Computational lab notebook: an antibody Fv against an actinobacterial transcriptional regulator

Trp29 was the most distinctive residue of this site: a broad aromatic side chain on the target, set among Pro28, Pro30 and Pro40. Around it lay polar and charged neighbors, with Asp23 on one side and Arg34, His44, Arg81 and Tyr82 on the others. The target was a transcriptional regulator from Actinomycetota, and the sequence used may be only one domain of it. The binder was an antibody Fv, with its heavy chain written HC and its light chain LC. Residues are numbered sequentially along each chain. Every structure and outcome below was computed from predicted interfaces; none was measured.

Target sequence: MFDTDQYWVQAAPFRALVARFLDLTGLPWPLIARHAGVPPAVVHRLLYGRDGRAPGRIPSDCARRLLAVDETQLVRLARDRYR

Starting design, HC and then LC: VH: EVQLQQSGAELVRPGASVKLSCTASGFTFTKVYMHWVKQRPEQGLEWIGRIRPKNGETRYAPKFQDKATITADTSSNTAYLQLSSLTSEDTAVYYCTRIEISTTLDLDYWGQGTTLTVSS VL: DIQMTQTTSSLSASLGDRVTISCRASQDVEDLVNWYQQKPDGTVKLLIYYASDLYSGVPSRFSGSGSGTDYSLTISNLEQEDIATYFCQQDGSLPLTFGGGTKVEIK

The two are predicted to dock like this:
């Protein structure tokens, strides 16, 4: 039986992680999303919510991709794009 | 409520320097970038540069690197734009504006603008 | 530097009209385009960010679209308070750059 890897995890740690990337680099949030390989709509909802409500959960594949971001590479992107 | 209150109009002579101010309220000053933008009727809007008040780090558009100095004072929640060696090309309206770091929305709040006139 | 071009510097339209303002970037800006409204008194407000996202508190008659190098702002039902100059801006790279502006007037 083949299983899907998609499940949902708590969003709050990942909202904090994205906020950390923004604070570290000064990059616009869509460039963070693109670098991580996460759909911009997911990151937008993390930061701004939907209809004024922050999401409680995000897809597990998006969470894994955000955790996989190498901060050194992200800082390099910021320097190269925002030199 | 978020406010950016800019200093009043300035009339200065060519060759002088001027320091414009932008006082922030309604948000945490150390959690933003403060930006300065120049507007002339025929040149439109030009980005001058930005400062991170938390640590004083600045970035400038190349055109303004030898013209502008951006500073910030976290004790007064005020950003400053100093313009040196003024010429008629510096006659413009100058805006301060911010980007909140934790959301990194673009320039979402703007000051009211400060008119600078450089005339002999 | 990335140039942002608004070929229409001024337009006149009637109340209730659908108005579309165009903006072209000199290279792909990856949807990192914002739109601002400057009222005649000089007041500047953010309308649209990330090409198509509506900023909080902005009336829903404003919308943005586009990709790559071609972007537009649409006002679906022009109102008197929409008399202003509209600017596009890219933040894909520094220096940040603005279009030349499109002034909207009521005829």
């Amino acid at each position: 039986m083949f299983d899907t890897d998609q499940y949902w995890v708590q969003a709050a740690p990942f909202r904090a992680l994205v906020a950390r990337f923004l604070d570290l680099t000064g990059l616009p949030w869509p460039l963070i999303a693109r670098h991580a390989g996460v759909p911009p709509a997911v990151v937008h909802r993390l930061l701004y919510g939907r209809d004024g409500r922050a999401p409680g959960r995000i897809p597990s594949d998006c969470a894994r991709r955000l955790l996989a971001v190498d901060e050194t590479q992200l800082v390099r992107l910021a320097r190269d794009r925002y030199r | 409520e978020v406010q950016l209150q800019q200093s009043g109009a300035e009339l200065v002579r060519p060759g002088a320097s001027v320091k414009l101010s932008c006082t922030a309220s309604g948000f945490t000053f150390t959690k933003v970038y403060m930006h300065w933008v120049k507007q002339r009727p025929e040149q439109g809007l030009e980005w001058i540069g930005r400062i991170r008040p938390k640590n004083g780090e600045t970035r400038y558009a190349p055109k303004f690197q030898d013209k502008a100095t951006i500073t910030a004072d976290t004790s007064s929640n005020t950003a400053y734009l100093q313009l040196s060696s003024l010429t008629s090309e510096d006659t413009a309206v100058y805006y301060c504006t911010r980007i909140e770091i934790s959301t990194t929305l673009d320039l979402d709040y703007w000051g009211q603008g400060t008119t600078l006139t450089v005339s002999s | 530097d990335i140039q942002m071009t608004q070929t229409t510097s001024s337009l006149s339209a009637s109340l209730g009209d659908r108005v579309t303002i165009s903006c072209r970037a000199s290279q792909d800006v990856e949807d990192l385009v914002n739109w601002y409204q400057q009222k005649p008194d000089g007041t500047v407000k953010l309308l649209i960010y990330y090409a198509s996202d509506l900023y909080s508190g902005v009336p829903s008659r404003f919308s943005g679209s586009g990709s790559g190098t071609d972007y537009s702002l649409t006002i679906s039902n022009l109102e008197q308070e929409d008399i202003a100059t509209y600017f596009c801006q890219q933040d894909g790279s520094l220096p940040l750059t603005f279009g030349g502006g499109t002034k909207v007037e009521i005829k």

In the starting model, HC Arg52 paired with target Asp23, LC Glu30 paired with target Arg34 and Arg81, and LC Tyr50 packed against Trp29, Pro30 and Pro40. Each mutant below was compared with the current lead, which at first was this design.

1. This mutant carried three CDR-L3 mutations, LC D91I, G92Q and L94K. Once they were considered together, binding to the target was expected to decrease greatly relative to the current lead. In the lead, the backbones of Asp91 and Gly92 hydrogen-bonded to target Tyr82 and Arg81, while Leu94 packed on Tyr82. The mutant's interface could not be modelled with confidence, so its new contacts are unknown. L94K also brought positive charge to an arginine-rich edge, which may have hurt, but the three effects cannot be separated. The lead was unchanged.

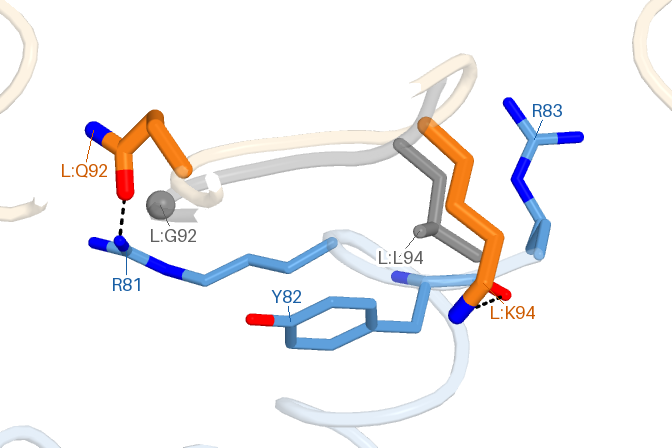
LC L94K and G92Q, with the old side chains in gray, the new ones in orange and target residues Arg81, Tyr82 and Arg83 in blue. Dashes in these pictures mark polar contacts in a single prediction; only those that persist from model to model count as bonds in the text.

2. The next mutant combined LC E30A in CDR-L1, Y50D in CDR-L2 and L94V in CDR-L3. Together they were expected to weaken binding greatly. Glu30 had formed salt bridges with target Arg34 and Arg81, Tyr50 had packed on Trp29, Pro30 and Pro40, and Leu94 had packed on Tyr82. No reliable interface was predicted for the mutant. Replacing the Tyr50 ring with a small acid probably cost packing around Trp29, though the combination does not isolate that mutation. The starting design remained the lead.

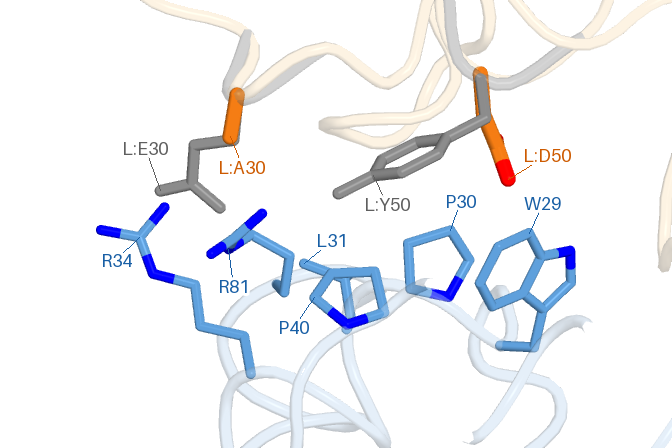
LC Y50D and E30A, laid onto the earlier design's pose, with target residues Trp29, Pro30, Leu31, Arg34, Pro40 and Arg81.

3. A single CDR-L3 mutation followed, LC D91Y. I'd call D91Y a predicted winner for binding the target, by a plain margin. Asp91 had offered only a backbone hydrogen bond to target Tyr82. Tyr91 kept that bond, and its side chain also packed on Pro28. The likely reason is that an aromatic ring suits a proline surface better than a small charged group does. D91Y was carried forward in the new lead.

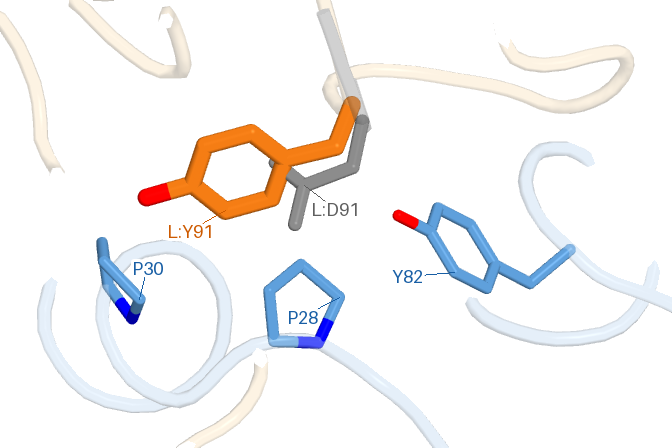
LC D91Y, with target residues Pro28, Pro30 and Tyr82.

4. This mutant changed one CDR-H3 residue, HC T103R. Once it was considered, binding to the target was expected to stay about level with the current lead. Thr103 had only grazed Leu47 and Tyr48, whereas Arg103 packed on Tyr48. Its neighbor Thr104 gained packing on Leu22 and a side-chain hydrogen bond to the backbone of Leu27. Against that, HC Lys54 lost its salt bridge with target Asp23. These gains and losses may have offset one another. T103R was not kept.

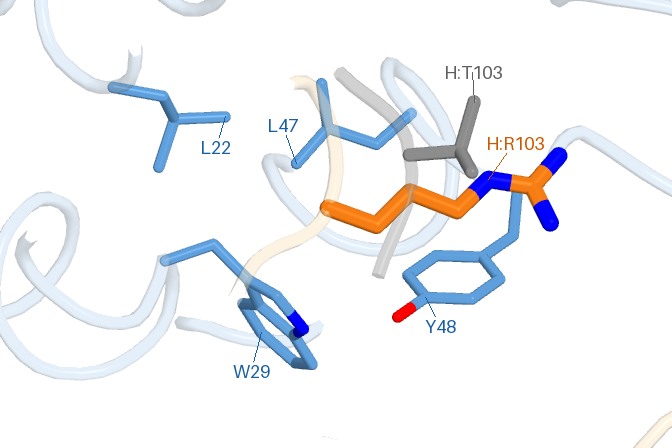
HC T103R, with target residues Leu22, Trp29, Leu47 and Tyr48.

5. Three LC mutations came together here: Y49D in the framework, and Y91R and G92P in CDR-L3. The set was expected to weaken binding severely. Tyr49 had packed on target His44 and Tyr48 and hydrogen-bonded to His44. Tyr91 had packed on Pro28, and the backbone of Gly92 had hydrogen-bonded to Arg81. The model gave no dependable placement for the replacements. Exchanging two aromatic residues for charged ones probably sacrificed packing, but the share owed to each mutation is unresolved. The lead stayed as it was.

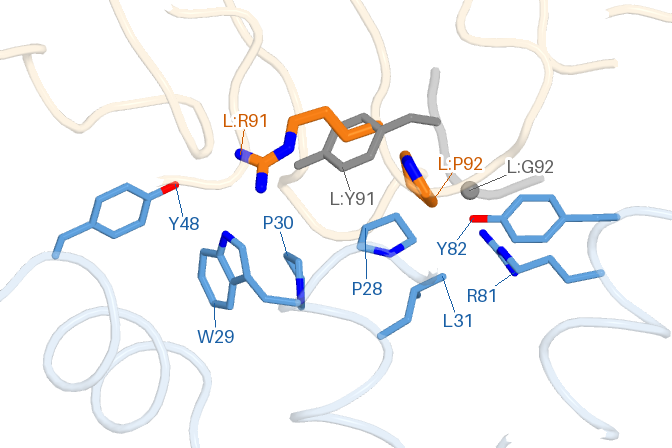
LC Y91R and G92P, with target residues Pro28, Trp29, Pro30, Leu31, Tyr48, Arg81 and Tyr82.

6. This mutant joined HC L105S in CDR-H3 with LC D53N in CDR-L2 and LC S93Y in CDR-L3. I'd call the trio a predicted winner for binding the target, again by a plain margin. Leu105 had packed on Leu22, Pro28 and Trp29; Ser105 kept contact with Pro28 and hydrogen-bonded to the backbone of Trp29. Tyr93 packed on Arg81, which Ser93 had touched only lightly. Residue 53 made slight contact both before and after, and the salt bridge from HC Lys54 to Asp23 was lost. The larger Tyr93 side chain may have helped, but the credit cannot be divided. All three mutations entered the new lead.

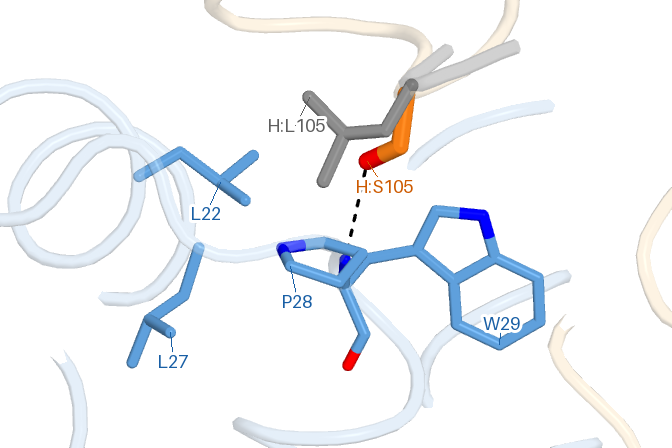
HC L105S, with target residues Leu22, Leu27, Pro28 and Trp29.

7. The mutation here was HC R50K, in CDR-H2. Once it was considered, binding to the target was expected to stay roughly level with the current lead. Arg50 had made light contact with Gly26 and Tyr82; Lys50 kept only the light contact with Tyr82. HC Ile101 also lost its packing on Asp23. The swap preserved positive charge at a marginal position, which may explain the small effect. Arg50 was retained.

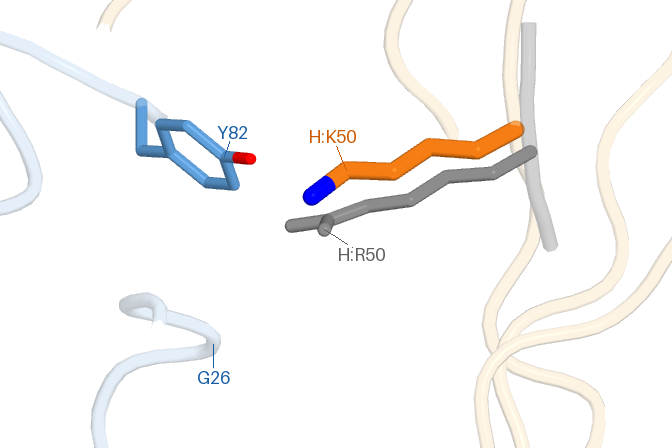
HC R50K, with target residues Gly26 and Tyr82.

8. In CDR-L1, this mutant carried LC L32F. The mutation was expected to weaken binding, plainly but not drastically. Leu32 had packed on Pro28, Pro30 and Leu31, and Phe32 packed on the same three residues. The losses lay nearby: LC Tyr50 no longer packed on Pro40, and LC Leu94 lost its backbone-to-backbone hydrogen bond with Arg81. The bulkier ring may have disturbed those neighbors. Leu32 stayed in the lead.

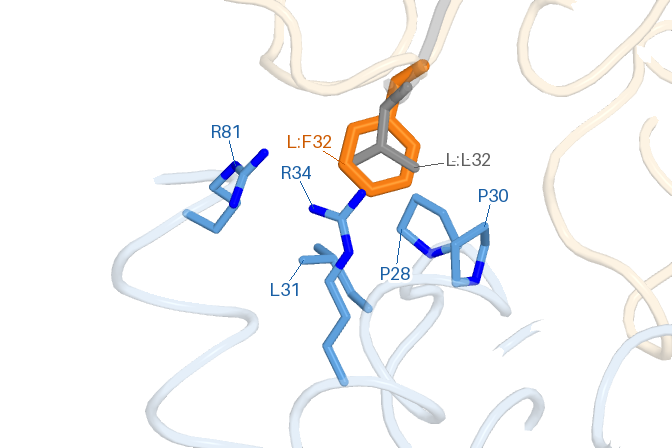
LC L32F, with target residues Pro28, Pro30, Leu31, Arg34 and Arg81.

9. One CDR-H3 mutation was made, HC T104N. I'd call T104N a predicted winner for binding the target, by a plain margin. Thr104 had packed on Tyr48. Asn104 instead hydrogen-bonded through its side chain to the backbones of Leu22 and Leu27, and packed on Leu22, Gly26 and Leu27. Next to it, Thr103 gained a backbone-to-backbone hydrogen bond with Trp29 and packing on Tyr48. Asparagine's polar side chain probably suited the exposed backbone here. T104N joined the lead.

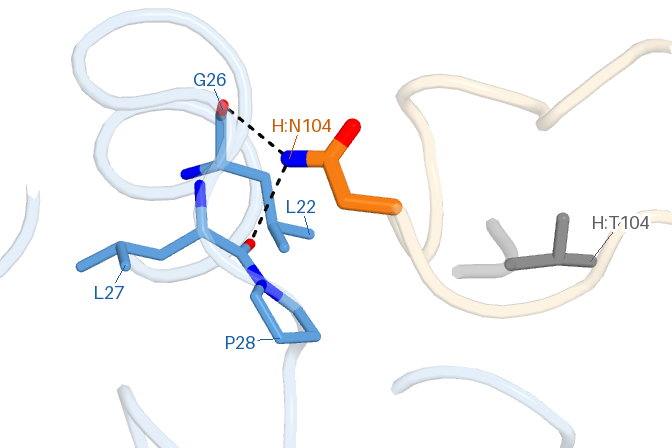
HC T104N, with the old binder laid onto the new pose and target residues Leu22, Gly26, Leu27 and Pro28.

10. Three HC mutations were combined: Y33L in CDR-H1, and N104I and S105V in CDR-H3. Once they were considered together, binding to the target was expected to fall far below the current lead. Tyr33 had packed on Gly26, Asn104 had made the contacts just described, and Ser105 had lightly touched Pro28, Trp29 and Tyr48. None of the three replacements held a steady target contact. Thr103 lost its contacts with Trp29 and Tyr48, and Asp106 lost its hydrogen bond to Tyr48. Isoleucine cannot replace asparagine's side-chain hydrogen bonds, a probable part of the loss, though not an isolated one. The lead was unchanged.

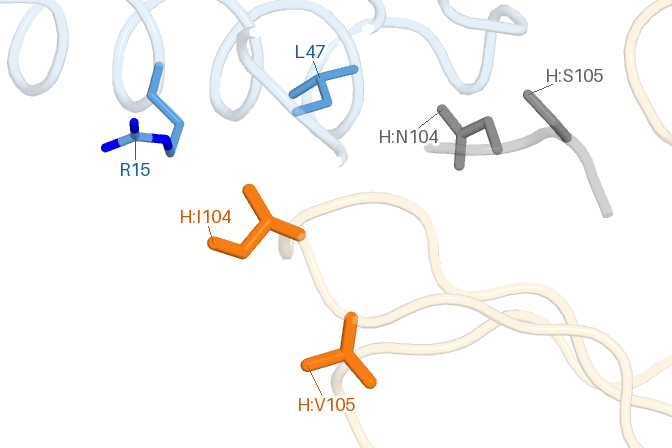
HC N104I and S105V, with the old binder laid onto the new pose and target residues Arg15 and Leu47.

11. This mutant carried HC I101K, in CDR-H3. The mutation was expected to leave binding about as it was. Ile101 had only brushed Leu22 and Asp23, while Lys101 formed a side-chain hydrogen bond to the backbone of Leu22. Meanwhile, HC Arg52 lost its hydrogen bond to the backbone of Asp23. One polar contact may simply have paid for another. Ile101 was kept.

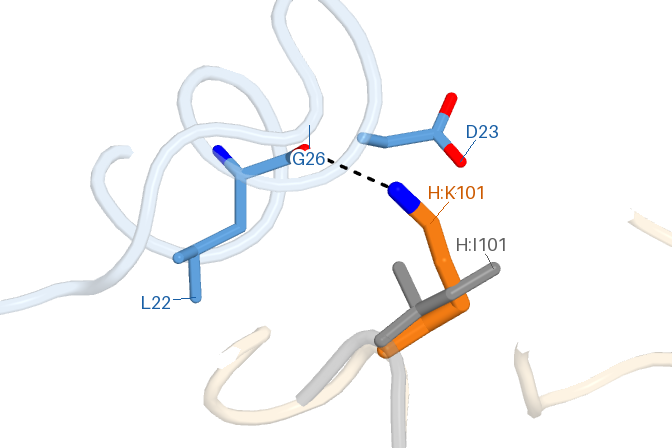
HC I101K, with target residues Leu22, Asp23 and Gly26.

12. The CDR-L1 mutation LC E30G was considered alone. I'd call E30G roughly neutral for binding the target, as a prediction. Glu30 had formed a salt bridge with Arg81. Gly30 has no side chain to do so, but its backbone hydrogen-bonded to Arg34. That new bond may have offset the lost charge pair. The lead kept Glu30.

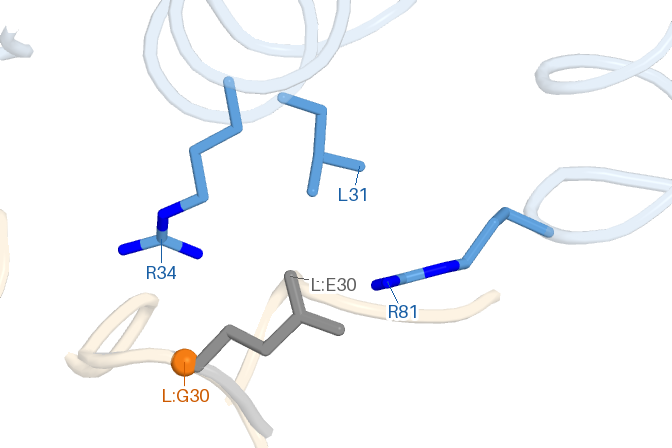
LC E30G, with target residues Leu31, Arg34 and Arg81.

13. This mutant changed CDR-L2 through LC N53L. Once it was considered, binding to the target was expected to stay about level with the current lead. Asn53 had touched His44 only lightly, whereas Leu53 packed on both Trp29 and His44. The contacts do not explain why this added packing brought no predicted gain. Asn53 remained in the lead.

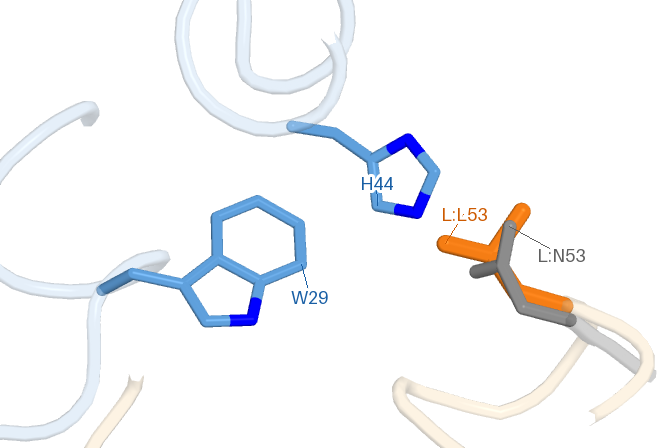
LC N53L, with target residues Trp29 and His44.

14. At the end of the light-chain contact surface, in CDR-L3, the mutation was LC L94T. It was expected to leave binding much as it was. Leu94 had packed on Tyr82 and shared a backbone-to-backbone hydrogen bond with Arg81. Thr94 kept both contacts and added side-chain hydrogen bonds to the backbones of Arg81 and Arg83. The unchanged contacts may have mattered most, since the extra bonds brought no clear predicted benefit. Leu94 was retained.

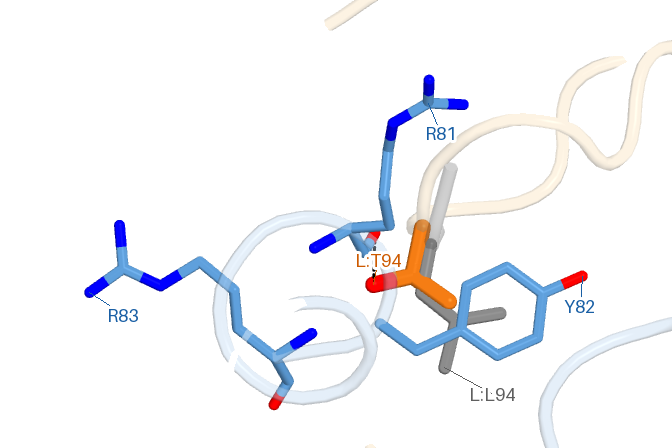
LC L94T, with target residues Arg81, Tyr82 and Arg83.

15. The same position was changed again, this time by LC L94F. I'd call L94F about neutral for binding the target, as a prediction. Phe94 preserved both the packing on Tyr82 and the backbone-to-backbone hydrogen bond with Arg81. LC Leu32, however, lost its packing on Pro28. The preserved contacts probably account for most of the similarity. The lead did not change.

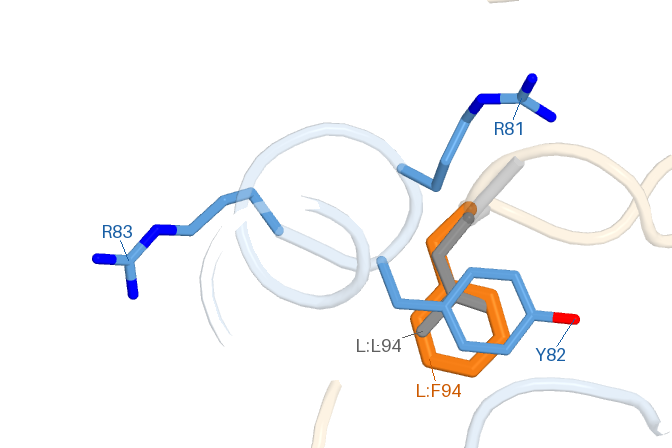
LC L94F, with target residues Arg81, Tyr82 and Arg83.

16. This mutant combined HC S105A in CDR-H3 with LC Y93R and L94V in CDR-L3. Once the three were considered together, binding to the target was expected to stay close to that of the current lead. Ala105 kept light contact with Pro28 and Trp29 but not with Tyr48. Val94 preserved Leu94's contacts with Arg81 and Tyr82. Tyr93 had packed on Arg81; Arg93 did too, and it also formed a salt bridge and a backbone hydrogen bond with Asp80. Its positive charge sat close to that of Arg81, which may have offset the gain. None of the three was carried forward.

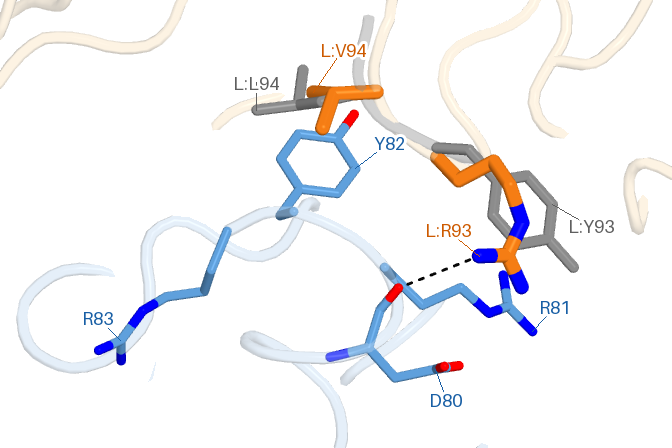
LC Y93R and L94V, with target residues Asp80, Arg81, Tyr82 and Arg83.

The best design overall was the mutant from trial 9, carrying HC L105S and T104N with LC D53N, D91Y and S93Y. Its binding was predicted to be far stronger than that of the starting design, and its interface was modelled with confidence.

Final design, HC and then LC: VH: EVQLQQSGAELVRPGASVKLSCTASGFTFTKVYMHWVKQRPEQGLEWIGRIRPKNGETRYAPKFQDKATITADTSSNTAYLQLSSLTSEDTAVYYCTRIEISTNSDLDYWGQGTTLTVSS VL: DIQMTQTTSSLSASLGDRVTISCRASQDVEDLVNWYQQKPDGTVKLLIYYASNLYSGVPSRFSGSGSGTDYSLTISNLEQEDIATYFCQQYGYLPLTFGGGTKVEIK

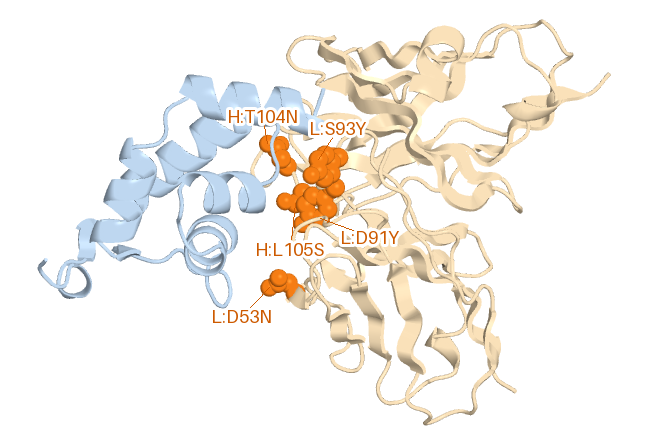
The whole final complex, with the target in pale blue, the binder in pale orange and the side chains that differ from the start shown as orange spheres.

What this target wants from a binder

The predictions favor a light chain that covers the proline-rich surface around Trp29 with uncharged, well-fitted side chains. LC Tyr91 is the clearest case, since D91Y was tested alone. Leucine was favored over phenylalanine at LC 32. LC Tyr50 and Tyr49 also make broad contacts, and their replacement by aspartate appeared only in mutants that fared badly as a group, so keeping them is prudent rather than proven.

On the heavy chain, the predictions favor a small polar side chain at HC 104, where asparagine reaches the backbones of Leu22 and Leu27. Serine at HC 105 belonged to a favorable group, but its own effect is unresolved. HC Arg52 offers a charge partner for Asp23 and was never varied.

Several positions look tolerant. LC 94 accepted threonine or phenylalanine alone, while lysine there appeared only in a poor combination. LC Glu30 pairs sensibly with Arg81, yet glycine was predicted to do about as well. The main things to avoid are greasy replacements across HC 33, 104 and 105 together, and combined changes that strip the light chain of its aromatic residues.